# Minibinder variants against acyl-CoA thioester hydrolase YbgC

The target is acyl-CoA thioester hydrolase YbgC from Bacteroidota.

Target sequence: MEHKTHIKVRYYETDQMGVVHHSNYIRYFETAREEMMDHFGVPYTYTESLGIIMPVHAIHCDYIHPARYGQVLTVVTTIKEMPRSRITFHYRVLNDSDTLLATGYVTLAFVNASRGVPVRAPRFLTEVLEKYVNLKKTNQQENV

Starting binder sequence: QLEPVDYKQAFRDYQLARRLAGAASRRERRRLERLFQRAGFEGDPRAAFRFRQLLRRVARRAGQ

A model of the two together, with the target as the first chain:
Amino acid sequence: MEHKTHIKVRYYETDQMGVVHHSNYIRYFETAREEMMDHFGVPYTYTESLGIIMPVHAIHCDYIHPARYGQVLTVVTTIKEMPRSRITFHYRVLNDSDTLLATGYVTLAFVNASRGVPVRAPRFLTEVLEKYVNLKKTNQQENV
Amino acid sequence: QLEPVDYKQAFRDYQLARRLAGAASRRERRRLERLFQRAGFEGDPRAAFRFRQLLRRVARRAGQ
Repeated sequence: MEHKTHIKVRYYETDQMGVVHHSNYIRYFETAREEMMDHFGVPYTYTESLGIIMPVHAIHCDYIHPARYGQVLTVVTTIKEMPRSRITFHYRVLNDSDTLLATGYVTLAFVNASRGVPVRAPRFLTEVLEKYVNLKKTNQQENV
Repeated sequence: QLEPVDYKQAFRDYQLARRLAGAASRRERRRLERLFQRAGFEGDPRAAFRFRQLLRRVARRAGQ
């Protein structure tokens, strides 16, 4: 299950050498997963309306080549496994020439907001993801 | 007989229920909340159906 987000690098995201400061990749990841969830009709506001919050459990980023001011980045967001108690988003960040600039992942938990206890992924989320996984099993022709 | 939950429509209906909260009693608002949460968290089509029925009653009251 995959989604592409395009992000134009802003001047304030870059350091004195014109290179995107490493902290901004976490923000690119968040933008990309929010767009992915909106695209599949499972926005965060829906999860929050069920009384569930999704705190970040872990973040990882490997920096391979610098991104620079003025580039348009493609953030490829992938869910590789069905969520149970956690959901993990995997990221690849590419420049305009399809050069891999960074990789990473973010893992989020599901927590009942009022009780502060962990819960499983809601059915609305897993049922939407199951449809996408099932379609992918029958035919895998896309990908660009 | 019940179709699987249409989660996009369920969320739109929930947003409408929030806008019409003034036309619902406190008990009705609590029931709408519980039905919405059951429909979304458990994927329960009976809860989604009952939510729509209660919402229709509240909406008629607000449109009067």

Every structure and outcome here reflects a computed prediction of the interface, not a laboratory measurement.

## 1. Binder positions 7, 8 and 41

Mutating tyrosine 7 to phenylalanine, lysine 8 to arginine and phenylalanine 41 to glutamate is expected to hurt greatly compared with the starting design, which remains the running best.

At the start, Tyr7 in the binder's first helix lies against target Tyr46, Phe124 and Glu127 and hydrogen bonds to the glutamate, while binder Lys8 only grazes target Gly41. Phe41, in the binder's second helix, rests on target loop residues Ile52, Val119, Arg120 and Pro122. The candidate cannot be placed reliably, but losing a hydroxyl at position 7 and putting a charge on that largely nonpolar loop patch are both plausible costs.

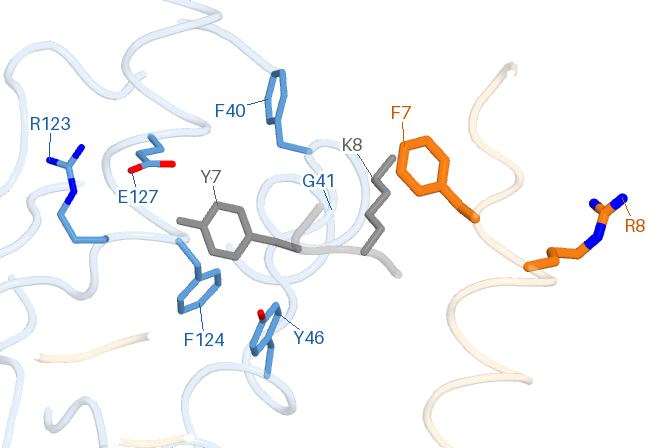
Tyrosine 7 to phenylalanine and lysine 8 to arginine are overlaid on the earlier pose, with old side chains gray, new ones orange and target residues, including Gly41, Tyr46 and Glu127, blue. These views use one predicted model apiece and draw its polar contacts as dashes; only those that persist from model to model count as bonds in the text.

## 2. Binder positions 33, 40 and 43

With glutamate 33 to leucine, glycine 40 to aspartate and glycine 43 to tyrosine, predicted affinity is much lower.

Binder Glu33 and Gly43 only brush the target, whereas Gly40 shares a backbone hydrogen bond with target Phe124. An aspartate there may force a charge against nonpolar side chains, though no dependable model of the new complex is available to show it.

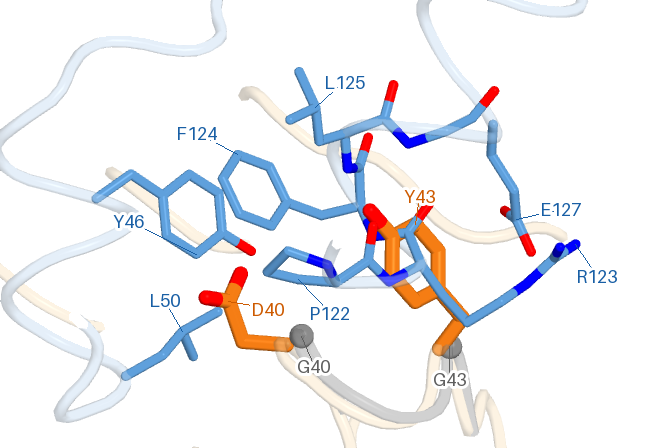
Glycine 40 to aspartate and glycine 43 to tyrosine appear on the earlier pose beside target Tyr46, Arg123 and Phe124.

## 3. Binder positions 7, 33 and 36

The candidate carrying tyrosine 7 to glutamine, glutamate 33 to leucine and phenylalanine 36 to leucine is expected to be a far weaker binder.

In the running best, binder Phe36 covers Tyr46, Ser49 and Leu50 on a target helix. The mutations remove two rings that touch target Tyr46, which may be why no convincing binding arrangement emerges.

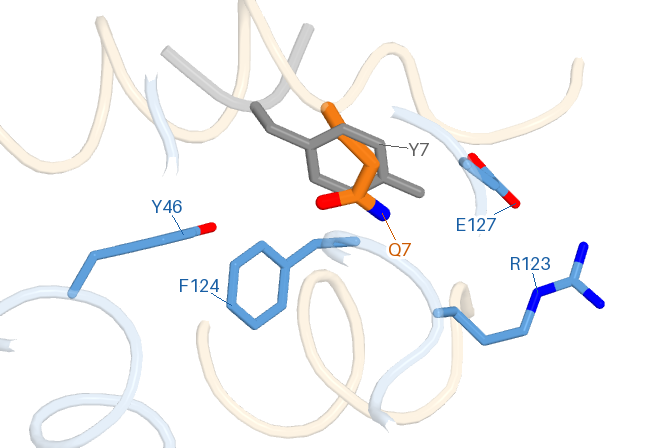
Tyrosine 7 to glutamine is shown with target Tyr46, Phe124 and Glu127.

## 4. Binder positions 7, 41 and 42

Changing tyrosine 7 to leucine, phenylalanine 41 to serine and glutamate 42 to aspartate is predicted to be strongly deleterious.

Binder Glu42 forms a salt bridge with target Arg120, and aspartate keeps the necessary charge. The two lost aromatic side chains are therefore likelier causes, although the candidate's own contacts are uncertain.

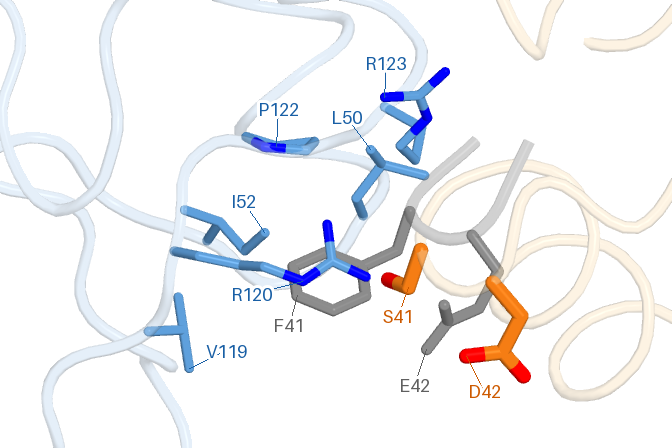
Phenylalanine 41 to serine and glutamate 42 to aspartate are superimposed on the earlier pose near target Ile52, Arg120 and Pro122.

## 5. Binder positions 14, 36 and 41

Together, tyrosine 14 to histidine, phenylalanine 36 to glutamate and phenylalanine 41 to tryptophan are expected to hurt badly.

Binder Tyr14 leans on target Ser49, so all three mutations alter contacting residues, and the prediction finds no trustworthy fit. Glutamate probably suits target Tyr46 and Leu50 poorly, and tryptophan may be too bulky for the loop patch.

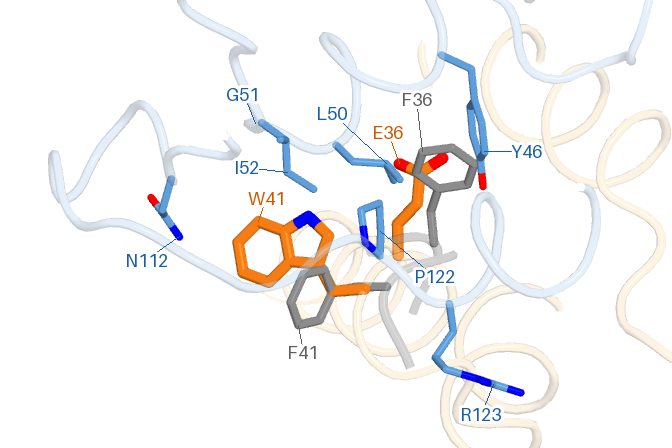
Phenylalanine 41 to tryptophan and phenylalanine 36 to glutamate are drawn with target Tyr46, Leu50, Ile52 and Pro122.

## 6. Binder positions 8, 41 and 49

The combination of lysine 8 to arginine, phenylalanine 41 to glutamine and phenylalanine 49 to arginine is predicted to be neutral, and it is not carried forward.

Binder Gln41 sits against target Leu50 and Ile52, hydrogen bonds to the Leu50 backbone and keeps the backbone bond with target Arg123. Binder Gly40 gains a backbone bond to that same arginine, while the salt bridge to target Arg120 disappears. Neither new arginine makes a lasting contact. The gains and losses may roughly cancel.

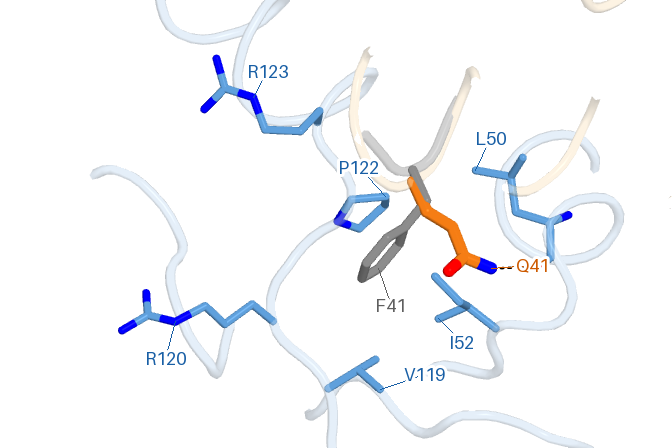
Phenylalanine 41 to glutamine is shown among target Leu50, Ile52 and Arg123.

## 7. Binder positions 10, 33 and 37

After mutation of alanine 10 to tyrosine, glutamate 33 to phenylalanine and glutamine 37 to aspartate, predicted affinity is far lower.

Binder Ala10 and Glu33 skim target Tyr46 and Ser49 respectively, and binder Gln37 rests on target Leu50. The new rings might crowd the interface, and a short, charged aspartate seems a poor partner for leucine. With the candidate's placement unresolved, neither idea can be checked.

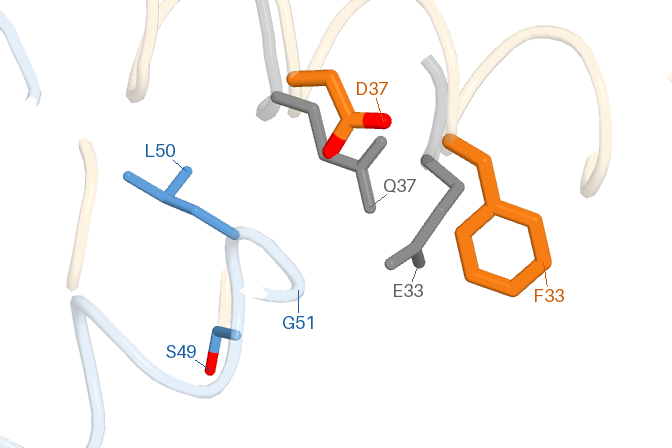
Glutamine 37 to aspartate and glutamate 33 to phenylalanine are laid over the earlier pose by target Ser49, Leu50 and Gly51.

## 8. Binder positions 7, 36 and 41

Tyrosine 7 to phenylalanine, phenylalanine 36 to isoleucine and phenylalanine 41 to lysine are expected to give a much weaker binder.

No reliable complex is predicted. Isoleucine may cover the target helix less well than a ring, and lysine brings positive charge near target Arg120 and Arg123. Binder position 7 also loses its hydroxyl again.

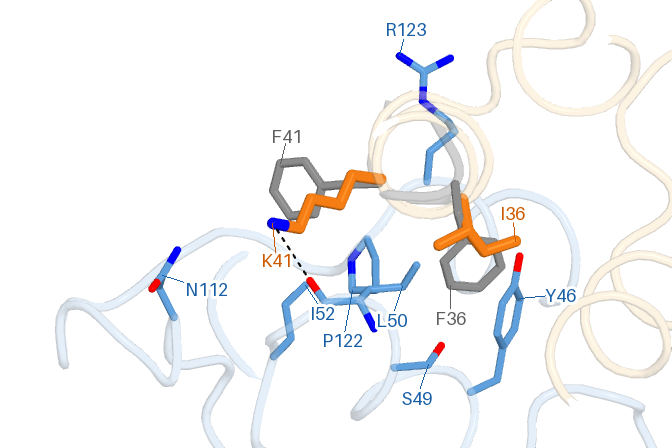
Phenylalanine 41 to lysine and phenylalanine 36 to isoleucine appear with target Tyr46, Leu50, Ile52 and Arg123.

## 9. Binder positions 10, 36 and 43

Mutating alanine 10 to phenylalanine, phenylalanine 36 to tyrosine and glycine 43 to arginine is predicted to be highly deleterious, so the starting design is still the running best.

Two tiny binder residues become large, and the new Arg43 could be repelled by target Arg123. Position 36 gains only a hydroxyl. Without a credible model of the bound candidate, contacts cannot identify the cause.

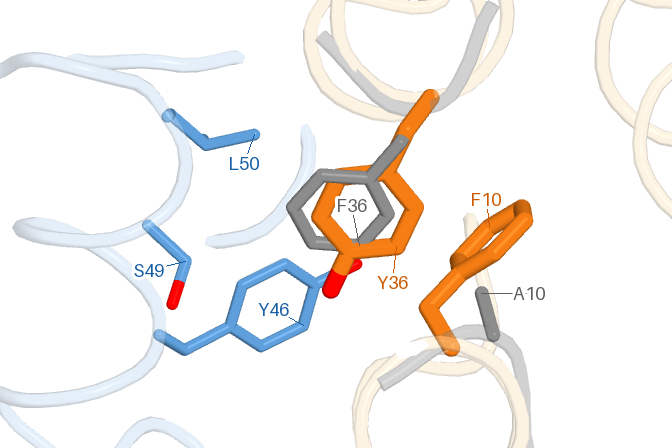
Phenylalanine 36 to tyrosine and alanine 10 to phenylalanine are set on the earlier pose with target Tyr46, Ser49 and Leu50.

## 10. Binder positions 5, 32 and 41

With valine 5 to isoleucine, leucine 32 to methionine and phenylalanine 41 to leucine, predicted affinity is higher. All three mutations enter the running best.

Binder Leu41 makes nonpolar contact with target Leu50 and Ile52 and retains the backbone bond to target Arg123, which now also bonds to binder Gly40. Binder Tyr7 reaches target Val128 and binder Lys8 settles against target Gly41, though the salt bridge is lost. Binder Ile5 and Met32 have no persistent target contact. A small shift in seating may explain the gain, but no single mutation can be credited.

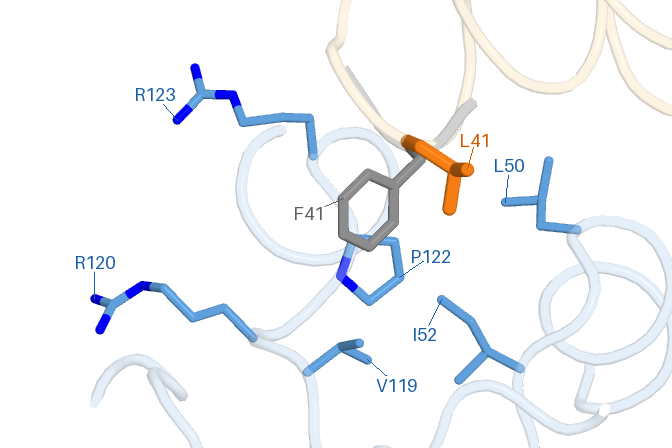
Phenylalanine 41 to leucine is drawn beside target Leu50, Ile52 and Arg123.

## 11. Binder positions 36 and 48

Phenylalanine 36 to tyrosine and alanine 48 to tryptophan leave predicted affinity about the same, and candidate 10 remains the running best.

Binder Tyr36 preserves the ring's packing and adds a hydrogen bond to target Ser49, which binder Phe11 now also touches. Binder Trp48 does not engage the target. Possibly offsetting the gains, binder Tyr7 leaves target Val128, binder Gln37 leaves target Leu50, and binder Gly40 loses its bond to target Arg123.

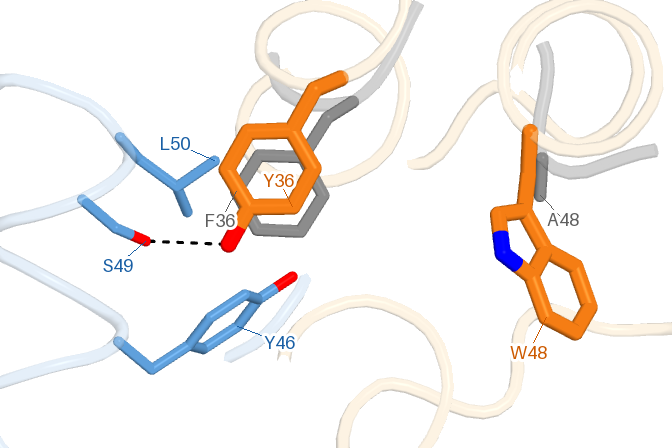
Phenylalanine 36 to tyrosine and alanine 48 to tryptophan are shown with target Tyr46, Ser49 and Leu50.

## 12. Binder positions 7, 36 and 37

Changing tyrosine 7 to isoleucine, phenylalanine 36 to valine and glutamine 37 to asparagine is expected to hurt severely.

All three side chains shrink, and the binder no longer has a well-defined position. They probably fall short of the surface around target Tyr46 and Leu50, and isoleucine's side chain cannot hydrogen bond to target Glu127.

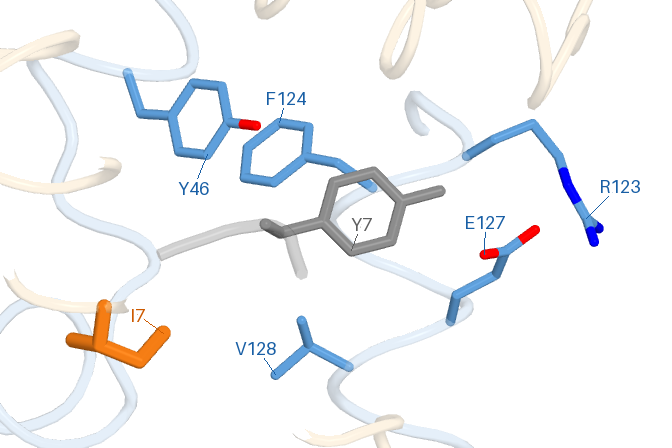
Tyrosine 7 to isoleucine is overlaid on the earlier pose near target Tyr46, Phe124, Glu127 and Val128.

## 13. Binder positions 40, 41 and 42

The candidate with glycine 40 to methionine, leucine 41 to phenylalanine and glutamate 42 to aspartate is expected to be a much stronger binder. It becomes the running best.

Where glycine offers only backbone, binder Met40 lays a flexible nonpolar side chain against target Tyr46, Leu50 and Phe124. It keeps the backbone bond to target Phe124 but not the one to Arg123. The restored binder Phe41 spans target Leu50, Ile52, Val119, Arg120 and Pro122, and binder Asp42 forms a salt bridge with target Arg120.

Elsewhere, binder Phe11 gains target Ser49 and binder Gln37 bonds to the target's Leu50 backbone, while binder Tyr7 and Lys8 give up some packing. Filling the nonpolar space at position 40 is an attractive explanation, but the three mutations are not separated.

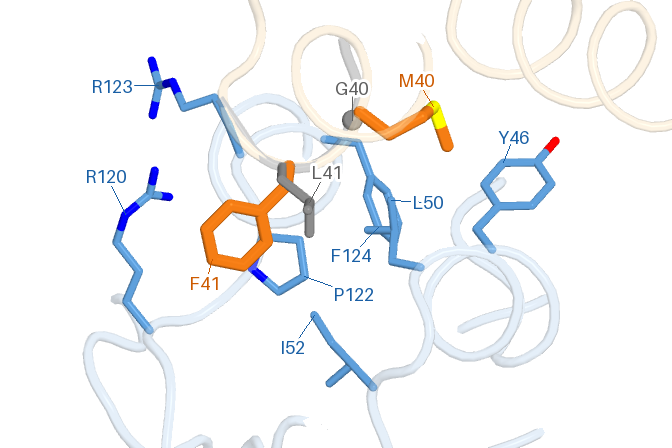
Leucine 41 to phenylalanine and glycine 40 to methionine appear among target Tyr46, Leu50, Pro122 and Phe124.

## 14. Binder positions 41 and 50

Phenylalanine 41 to glutamine with arginine 50 to glutamate is predicted to be deleterious, and neither is kept.

Binder Gln41 hydrogen bonds to the backbones of target Arg120 and Arg123, but its packing shrinks to target Pro122 alone. Binder position 50 has no stable contact before or after. Unlike in candidate 6, glutamine misses target Leu50 and Ile52, suggesting that its effect depends on neighbours such as binder Met40.

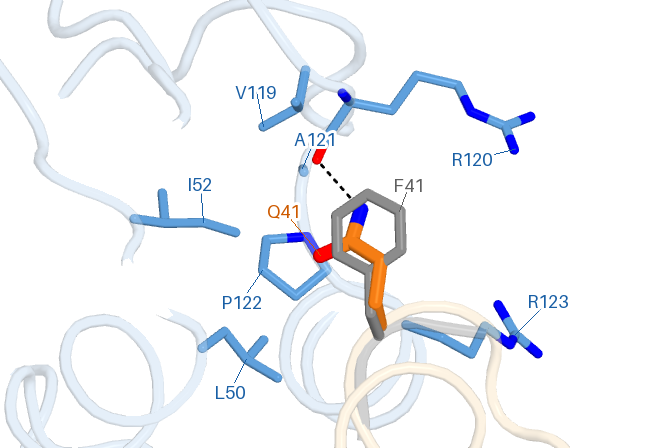
Phenylalanine 41 to glutamine is drawn with target Arg120, Pro122 and Arg123.

## 15. Binder positions 5 and 36

Mutating isoleucine 5 to valine and phenylalanine 36 to tyrosine is expected to help, and both pass into the running best.

Binder Tyr36 stays against target Ser49 and Leu50 and adds a hydrogen bond to the serine, while binder Val5 makes no regular contact. The same bond appears in candidate 11, but here nothing is lost elsewhere, which may explain the different outcome. An indirect effect of position 5 remains possible.

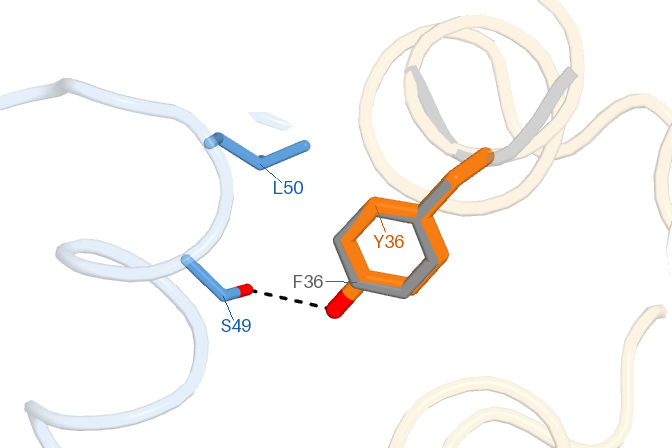
Phenylalanine 36 to tyrosine is shown beside target Ser49 and Leu50.

## 16. Binder positions 7, 37 and 41

With tyrosine 7 to histidine, glutamine 37 to arginine and phenylalanine 41 to leucine, predicted affinity is lower, and the running best stands.

Binder His7 reproduces the tyrosine's contacts. Binder Arg37 still bonds to the target's Leu50 backbone but no longer packs against that residue, and binder Leu41 covers only target Leu50 and Pro122. Reduced packing is the likely cost: this leucine misses target Ile52, which it reaches in candidate 10.

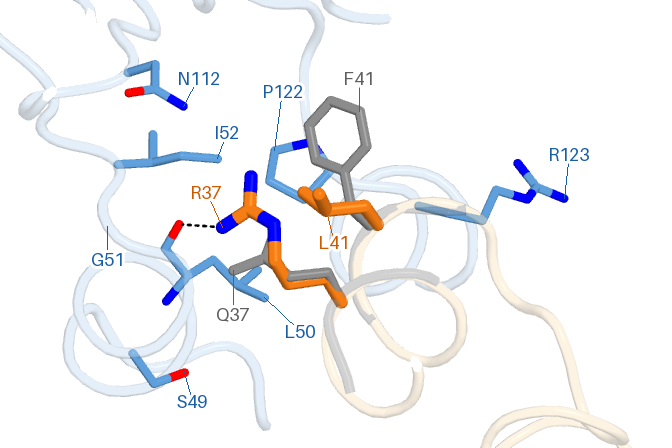
Phenylalanine 41 to leucine and glutamine 37 to arginine appear with target Leu50, Ile52 and Pro122.

## 17. Binder positions 11 and 41

Phenylalanine 11 to valine and phenylalanine 41 to aspartate are expected to produce a far weaker binder, so neither is retained.

Binder Val11 holds on to target Tyr46 but loses Thr45 and Ser49, and binder Tyr14 also leaves that serine. Binder Asp41 gains a salt bridge with target Arg120 but packs only against target Pro122. The new charge pair apparently cannot make up for two lost rings.

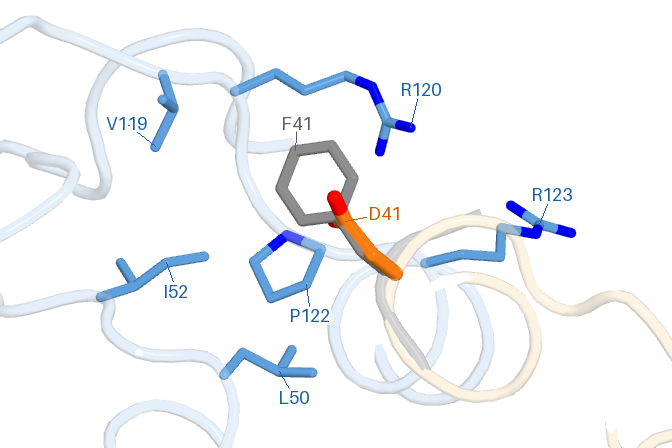
Phenylalanine 41 to aspartate is drawn near target Ile52, Arg120 and Pro122.

## Overall best design

Candidate 15 is the overall best, with much higher predicted affinity than the start. Its net mutations are leucine 32 to methionine, phenylalanine 36 to tyrosine, glycine 40 to methionine and glutamate 42 to aspartate.

Final sequence: QLEPVDYKQAFRDYQLARRLAGAASRRERRRMERLYQRAMFDGDPRAAFRFRQLLRRVARRAGQ

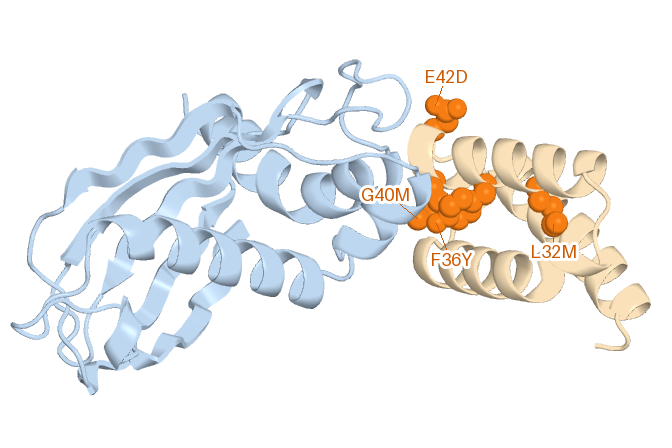
The whole final complex shows the target in pale blue and the binder in pale orange, with side chains that differ from the start as orange spheres.

## What the target wants from a binder

The predictions favor broad nonpolar packing supported by hydrogen bonds. On the binder's second helix, they favor tyrosine at 36 for target Ser49, glutamine at 37 for target Leu50, and methionine at 40 against target Tyr46, Leu50 and Phe124. Alongside that methionine, phenylalanine at 41 covers the loop patch best, and an acidic residue at 42 pairs with target Arg120. The backbone at binder positions 40 and 41 should stay free to bond with target Phe124 and Arg123.

On the first helix, the favored design has a hydrogen-bonding ring at 7 facing target Glu127, and aromatic residues at 11 and 14 against the target helix bearing Ser49.

The predictions disfavor charges at 41, aspartate at 40, nonaromatic replacements at 7, 11 or 36, shorter side chains at 37, and bulky residues at 10 or 43. Each of these appears only alongside other mutations, so the individual cautions are inferences.